The target is shikimate kinase.

Target sequence: MKIVLTGFMGTGKTVVGRHLAERLALPFIDLDDAIEAAASMAIPEIFASEGESGFRRRERELIASMANRGSCVVATGGGAVLDPENVRNLRTGAFLVCLVAEPAVILQRLGTDVRRPLLQSSDRLARIRELLEQRGPAYAQADLSIETSGADVEEIVDRIIQQLRLQAGLSPSPSPLIRGR

Starting minibinder sequence: MTLEELRDEFIEYDDIGNAYFKMVARYYKAVEEGKISREEAKEELRKKLRNLRKLAKGMPRVEEILDIIEEFINS

Backbone model:
């Protein structure tokens, strides 16, 4: 069983992914870490030397190679699913789970200083909404959507496991037949 | 500027910003764990910024991100 976590920054993909992998006794793969390992380069160096197109090519190659992996939990960068080829490859024998949160919750998780100017905070909130709208079609391709606002990591992991069992119909066989919300 | 404020500054830079934030955060996590001093982390980050600026010529989005990190280091 492959489980892939995606979603906007600030939704907790890595932390949730590690806890989910532990609960299921599966390996955890952070895709960004795997890209760096395969390239023997830090991602900032990849971007600086090869541009965004170089990073996205390395990302696609690694995701394509994951079709040959056994059971694991994978956390992706939020931009990985903007490429439809990546979505197809990440869903091969797997469940694609999108972690979602309200824009205000995302902003709070990314920055904690409530003394920031109100106008500046409103501009950033509007920008998060805009980015989420732009990414909406890509994130809608997920098999499941799990709301993370107001929940701790263990609650989110419990919801993911519960939804995976409902999708499998109590069967241990992974079948991505149903899209979640 | 706090580390959380730095992360907030990078929301506009999408995946690029996240990668650079993680680079900075690894050093500051090492400081929190007592593995290196804060000044050692700043000096290592300054070295990385110098190298990244050499690579980034002609890539203004990357250069903007490096400016933000330098401001954070010096704050």
């Amino acid at each position: 069983m492959k489980i892939v976590l995606t979603g906007f920054m600030g939704t907790g993909k890595t932390v949730v992914g590690r806890h989910l992998a532990e609960r299921l006794a599966l390996p955890f793969i952070d895709l960004d870490d795997a890209i760096e390992a395969a390239a023997s380069m830090a991602i900032p160096e990849i971007f600086a030397s090869e541009g965004e197109s170089g990073f996205r090519r390395r990302e696609r190659e690694l995701i394509a190679s994951m079709a040959n992996r056994g059971s694991c939990v994978v956390a992706t960068g939020g931009g990985a699913v903007l490429d439809p080829e990546n979505v197809r490859n990440l869903r091969t024998g797997a469940f694609l789970v999108c972690l979602v949160a309200e824009p205000a919750v995302i902003l709070q998780r990314l920055g904690t200083d409530v003394r920031r100017p109100l106008l500046q905070s409103s501009d950033r909130l509007a920008r998060i909404r805009e980015l989420l709208e732009q990414r909406g079609p890509a994130y809608a391709q997920a098999d499941l959507s799990i709301e993370t606002s107001g929940a701790d990591v263990e609650e989110i992991v419990d919801r993911i496991i519960q939804q995976l069992r409902l999708q499998a119909g109590l069967s241990p066989s992974p079948s991505p037949l149903i899209r979640g919300r | 500027m706090t580390l959380e404020e730095l992360r907030d500054e990078f929301i506009e830079y999408d995946d690029i910003g996240n990668a650079y934030f993680k680079m900075v955060a690894r050093y500051y996590k090492a400081v929190e764990e007592g593995k290196i001093s804060r000044e050692e982390a700043k000096e290592e980050l300054r070295k990385k910024l110098r190298n990244l600026r050499k690579l980034a010529k002609g890539m203004p989005r990357v250069e903007e991100i490096l400016d933000i990190i330098e401001e954070f280091i010096n704050s």

All structures and binding effects described here are predicted by computation, not measured.

## Mutant 1

Do glutamate in place of Asp8 and leucine in place of Asp14 improve the binder?

Result: Yes, a predicted improvement, and the new baseline. In helix 1, Glu8 keeps the salt bridge to target Arg116 but trades target Arg124 for Leu107 and the Thr112 backbone. Loop residue 14 exchanges a salt bridge with target Arg135 for packing against Phe8, Leu131 and Arg135.

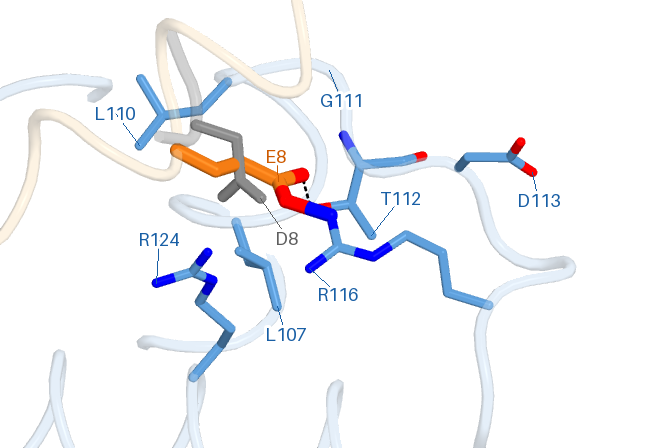
Glutamate (orange) in place of Asp8 (gray), with target Leu107, Thr112, Arg116 and Arg124 in blue. Dashes in these pictures mark polar contacts in a single prediction; the text follows the consensus of the predictions, so the two can differ.

## Mutant 2

Up, down, or flat: binding with threonine in place of Ile16?

Result: Sharply down in the prediction, so the baseline stands. Ile16, in helix 2, rests against target Phe47 and Glu52. The mutant cannot be placed reliably, perhaps because small, polar threonine covers the aromatic ring poorly.

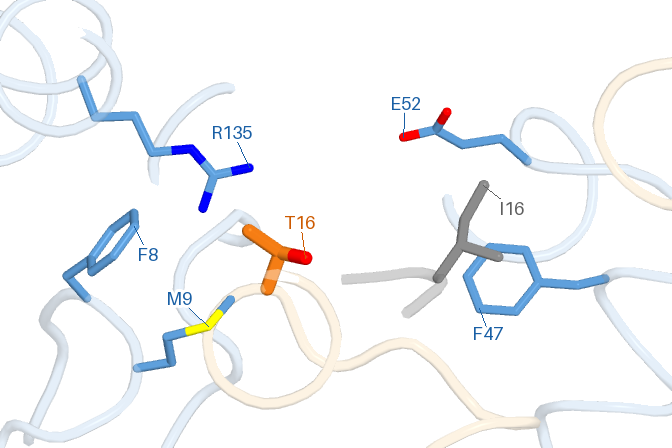
Threonine in place of Ile16, overlaid on the baseline pose, with target Phe47 and Glu52.

## Mutant 3

With aspartate in place of Glu8, is binding tightened or loosened?

Result: Seemingly neither, as modelled, and Glu8 stays. Asp8 regains target Arg124 while losing Leu107 and Thr112. This mutant differs from the start only by Leu14, which points to that hydrophobic side chain as the source of the earlier gain.

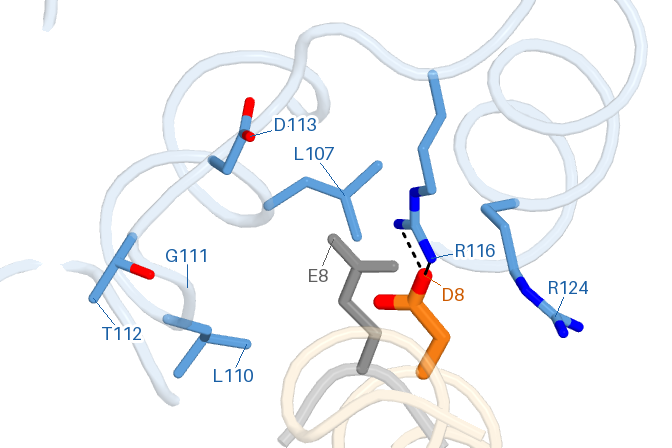
Aspartate in place of Glu8, with target Arg116 and Arg124.

## Mutant 4

Should I prioritize glutamine in place of Ile16 with valine in place of Leu55?

Result: No, predicted binding falls. Gln16 keeps target Phe47 but loses Glu52, while Val55, in helix 3, still meets target Ala48 and Ser49. Binder Leu52 slips off target Pro44. Both mutations reduce hydrophobic surface, so either could be responsible.

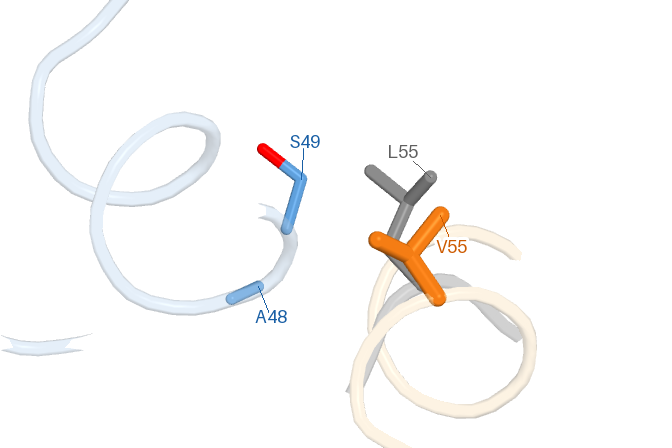
Valine in place of Leu55, with target Ala48 and Ser49.

## Mutant 5

Is binding tighter, looser, or the same with aspartate in place of Glu4, glycine in place of both Arg7 and Glu12, and valine in place of Ala56?

Result: Much looser by prediction, with no dependable bound structure. The original residues touch target Gly111, Leu110, Arg127 and Ala48, respectively. The glycines remove the Arg127 salt bridge and may destabilize helix 1, though no mutation is isolated.

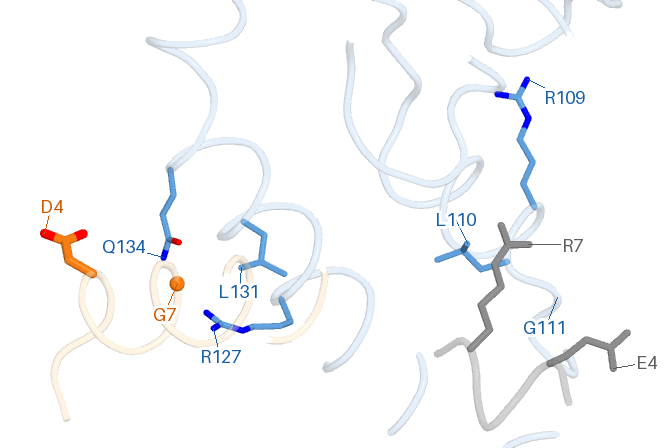
Aspartate in place of Glu4 and glycine in place of Arg7, overlaid on the baseline pose, with target Leu110 and Gly111.

## Mutant 6

What are histidine in place of Glu4, tryptophan in place of Glu8, aspartate in place of Leu14 and phenylalanine in place of Ala56 likely to do to binding?

Result: They are expected to diminish it greatly, and the binder's placement becomes uncertain. Losing Leu14's hydrophobic packing may contribute, as may crowding by the new rings near target Gly111, Leu107 and Ala48.

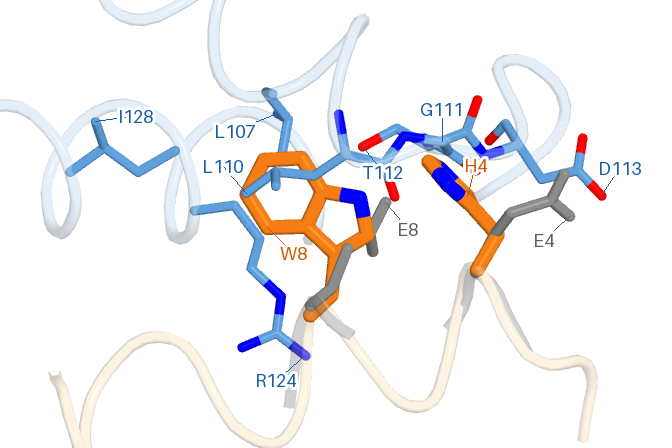
Tryptophan in place of Glu8 and histidine in place of Glu4, overlaid on the baseline pose, with target Leu107 and Gly111.

## Mutant 7

Does glutamate in place of Leu52 improve binding?

Result: No, a large predicted regression. Leu52, in helix 3, lies against target Pro44 and Glu45, whereas glutamate only grazes them. A carboxylate probably suits neither the nonpolar proline ring nor its acidic neighbor.

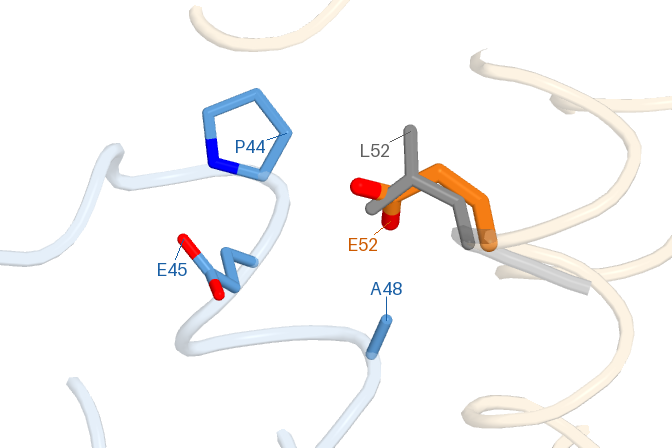
Glutamate in place of Leu52, with target Pro44, Glu45 and Ala48.

## Mutant 8

Up, down, or flat: binding with threonine in place of Glu4 and tryptophan in place of Glu12?

Result: Far down, as computed, and no convincing complex emerges. In the baseline, Glu4 touches target Gly111 and Glu12 pairs with target Arg127. Tryptophan cannot make that salt bridge, a plausible but untested cause.

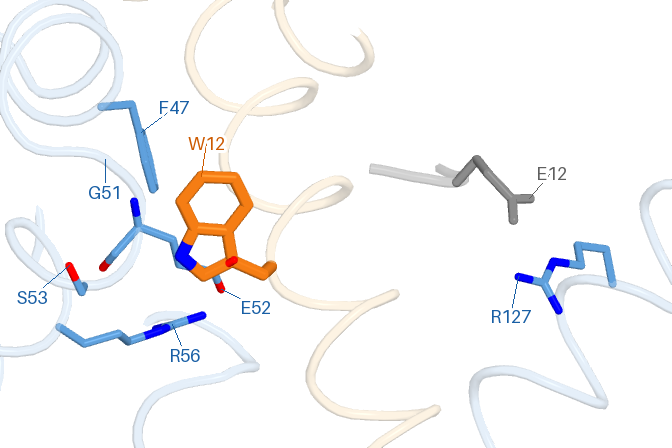
Tryptophan in place of Glu12, overlaid on the baseline pose, with target Phe47, Arg56 and Arg127.

## Mutant 9

With aspartate in place of Glu4, threonine in place of Ile11, glutamine in place of Leu52 and glycine in place of Ala56, is binding tightened or loosened?

Result: Greatly loosened, by the look of the model. Asp4 and Gly56 gain hydrogen bonds to target Thr112 and Ala48, respectively. However, Thr11 loses isoleucine's packing against target Leu110 and Ile128, and Gln52 puts a polar group beside target Pro44. The lost hydrophobic contact seems to outweigh the new bonds.

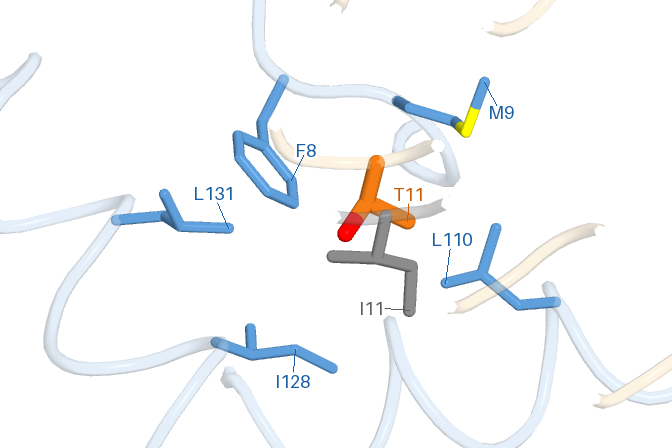
Threonine in place of Ile11, with target Leu110, Ile128 and Leu131.

## Mutant 10

Should I prioritize aspartate in place of Glu8 with glutamate in place of Asp15?

Result: No, predicted binding falls steeply, leaving no trustworthy pose. Asp8 alone makes little difference, which implicates position 15 in helix 2. Asp15 bridges target Arg56 and Arg135 and hydrogen-bonds to the Gly79 backbone, a geometry that one extra methylene probably upsets.

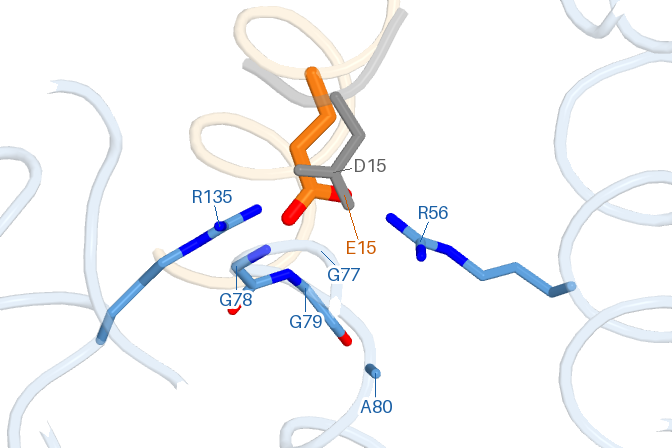
Glutamate in place of Asp15, overlaid on the baseline pose, with target Arg56, Gly79 and Arg135.

## Mutant 11

What is the verdict on lysine in place of Glu4, glutamine in place of Arg7, proline in place of Ile11 and phenylalanine in place of Leu52: tighter, looser, or the same?

Result: Far looser in the prediction, with the binding mode unresolved. Proline may break helix 1 where it meets target Leu110 and Ile128, but the other mutations, near target Gly111, Leu110 and Pro44, could also contribute.

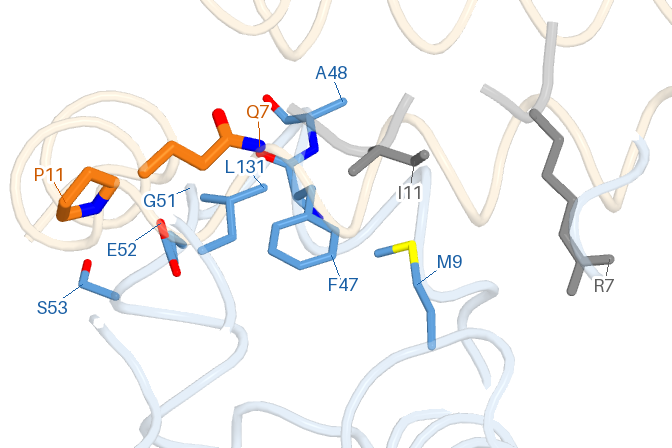
Proline in place of Ile11 and glutamine in place of Arg7, overlaid on the baseline pose, with target Met9, Phe47 and Leu131.

## Mutant 12

What is tryptophan in place of Asp15 likely to do to binding?

Result: Diminish it severely, according to the prediction, which finds no reliable fit. A bulky, neutral ring cannot replace the salt bridges to target Arg56 and Arg135. Together with the glutamate mutant, this suggests the site needs a short acid.

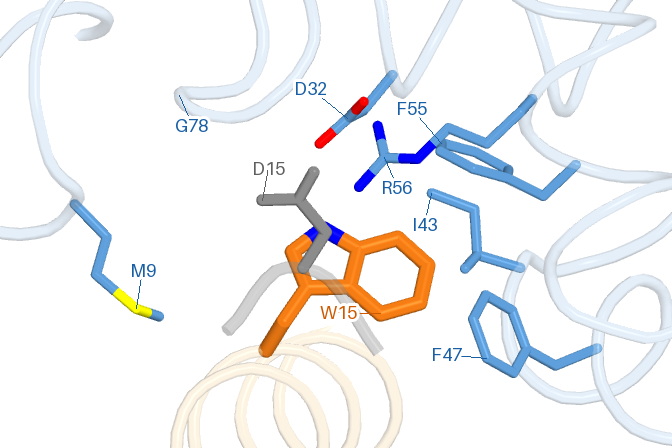
Tryptophan in place of Asp15, with target Ile43, Phe47 and Arg56.

## Mutant 13

Does lysine in place of Met59 improve binding?

Result: Yes, a large predicted improvement, and Lys59 joins the baseline. This loop residue keeps methionine's contacts with target Ala48 and Gly51, adding a hydrogen bond to the Ala48 backbone and packing against Glu50. Lysine's long stem and positive tip plausibly suit this helix end, with its backbone carbonyls and nearby acid.

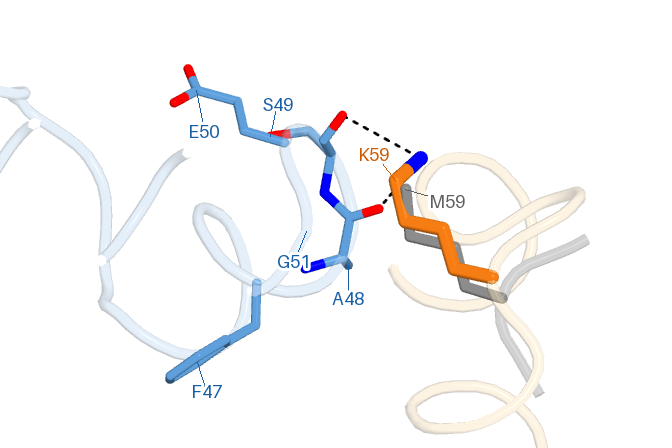
Lysine in place of Met59, with target Ala48, Glu50 and Gly51.

## Mutant 14

Up, down, or flat: binding with aspartate in place of both Glu8 and Leu14, leucine in place of Glu9 and phenylalanine in place of Tyr20?

Result: Down, as modelled. Asp8 pairs with target Arg124 as position 9 lets go. Asp14 gives up hydrophobic packing for a salt bridge to target Arg135, which binder Asp15 loses, so the two acids may compete. Phe20 also lacks tyrosine's hydrogen bond to the target Pro44 backbone.

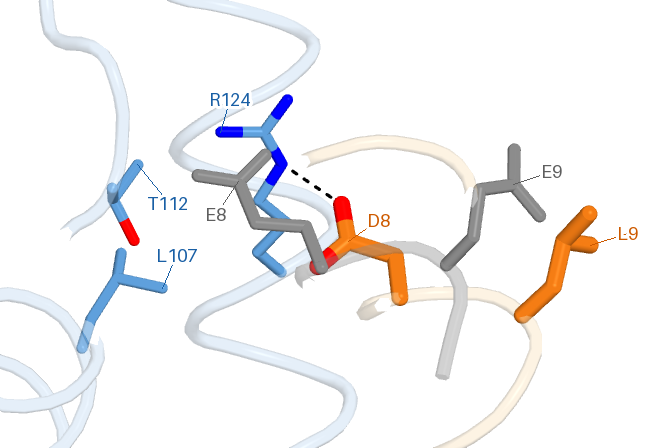
Aspartate in place of Glu8 and leucine in place of Glu9, with target Leu107, Thr112 and Arg124.

## Mutant 15

With leucine in place of both Arg7 and Ile11, and isoleucine in place of both Tyr20 and Lys59, is binding tightened or loosened?

Result: Loosened, going by the prediction. The binder shifts: Leu7 stays on target Leu110, but Leu11 moves to target Phe8, Met9 and Leu131. The isoleucines forfeit hydrogen bonds to the target backbone at Pro44 and Ala48, which may explain part of the loss.

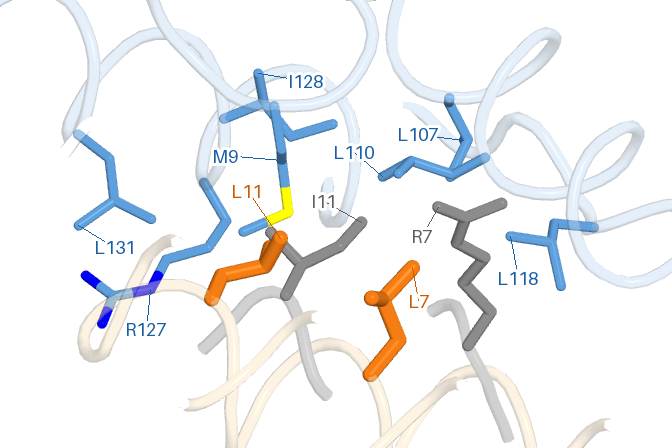
Leucine in place of both Ile11 and Arg7, with target Met9, Leu110 and Leu131.

## Mutant 16

Should I prioritize glutamine in place of Glu4, alanine in place of Arg7, arginine in place of Glu9 and leucine in place of Ile16?

Result: Yes, predicted binding rises, and all four enter the baseline. Gln4 hydrogen-bonds to the target backbone at Gly111 and Thr112, and binder Leu3 also reaches Thr112. Ala7 and Leu16 retain target Leu110 and Phe47, respectively, while Arg9 loses the salt bridge to target Arg124. The new loop contacts may help, but no single mutation can be credited.

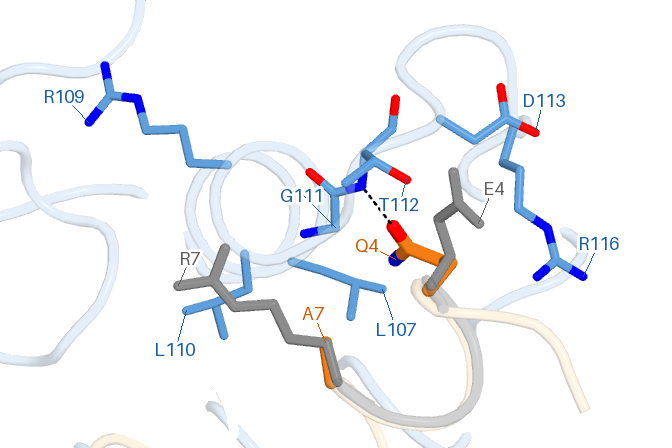
Glutamine in place of Glu4 and alanine in place of Arg7, with target Leu110, Gly111 and Thr112.

## Mutant 17

What is the verdict on methionine in place of Val62: tighter, looser, or the same?

Result: Looser, as computed. Both side chains reach from helix 4 to target Phe47 and Ala48, but binder Lys59 loses its contact with target Glu50 and a hydrogen bond to the Ser49 backbone. The longer methionine may nudge it aside.

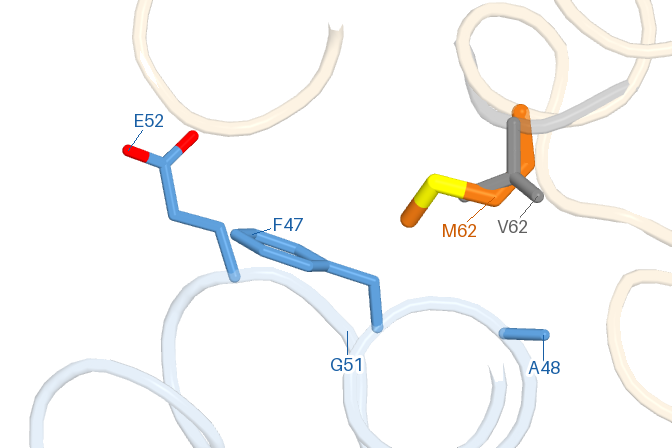
Methionine in place of Val62, with target Phe47 and Ala48.

## Mutant 18

What is glutamine in place of Glu8 likely to do to binding?

Result: Likely nothing, by prediction, so Glu8 remains. Both residues lie against target Leu107 and Arg124, suggesting charge is dispensable here. Some contacts elsewhere disappear, including Asp15's salt bridge to target Arg135, and why this costs so little is unclear.

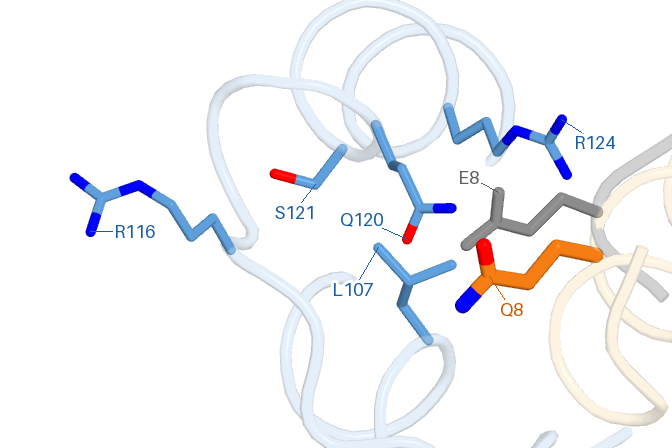
Glutamine in place of Glu8, with target Leu107 and Arg124.

## What the predictions favor

The best design is mutant 16, predicted to bind far better than the start. It carries Gln4, Ala7, Glu8, Arg9, Leu14, Leu16 and Lys59.

Final sequence: MTLQELAERFIEYLDLGNAYFKMVARYYKAVEEGKISREEAKEELRKKLRNLRKLAKGKPRVEEILDIIEEFINS

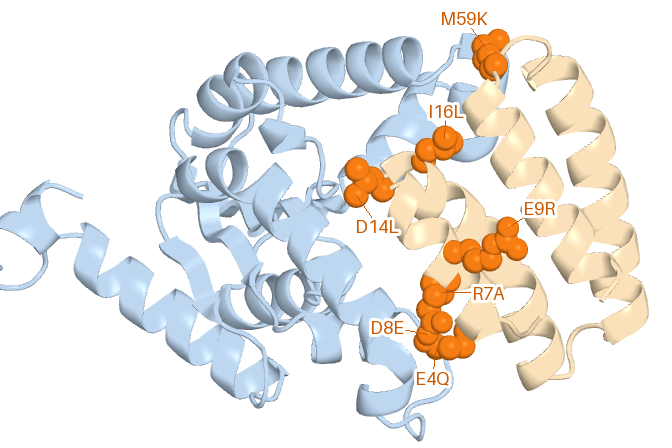
The final complex, with the target pale blue, the binder pale orange and side chains that differ from the start as orange spheres.

The predictions favor a short acid at binder position 15, between target Arg56 and Arg135, flanked by hydrophobic residues: Ile11 against target Leu110 and Ile128, Leu14 against target Phe8 and Leu131, and leucine or isoleucine at 16 against target Phe47. Along the target stretch from Pro44 to Gly51, they favor binder Leu52, a compact Val62 and especially Lys59. Binder Gln4, Glu12 and Tyr20 make polar contacts that look useful, though they are varied only in combination. Position 8 accepts aspartate, glutamate or glutamine.

The predictions argue against enlarging binder residue 15 or 62, placing polar side chains at 11, 14, 16 or 52 and, more tentatively, putting glycine or proline into helix 1.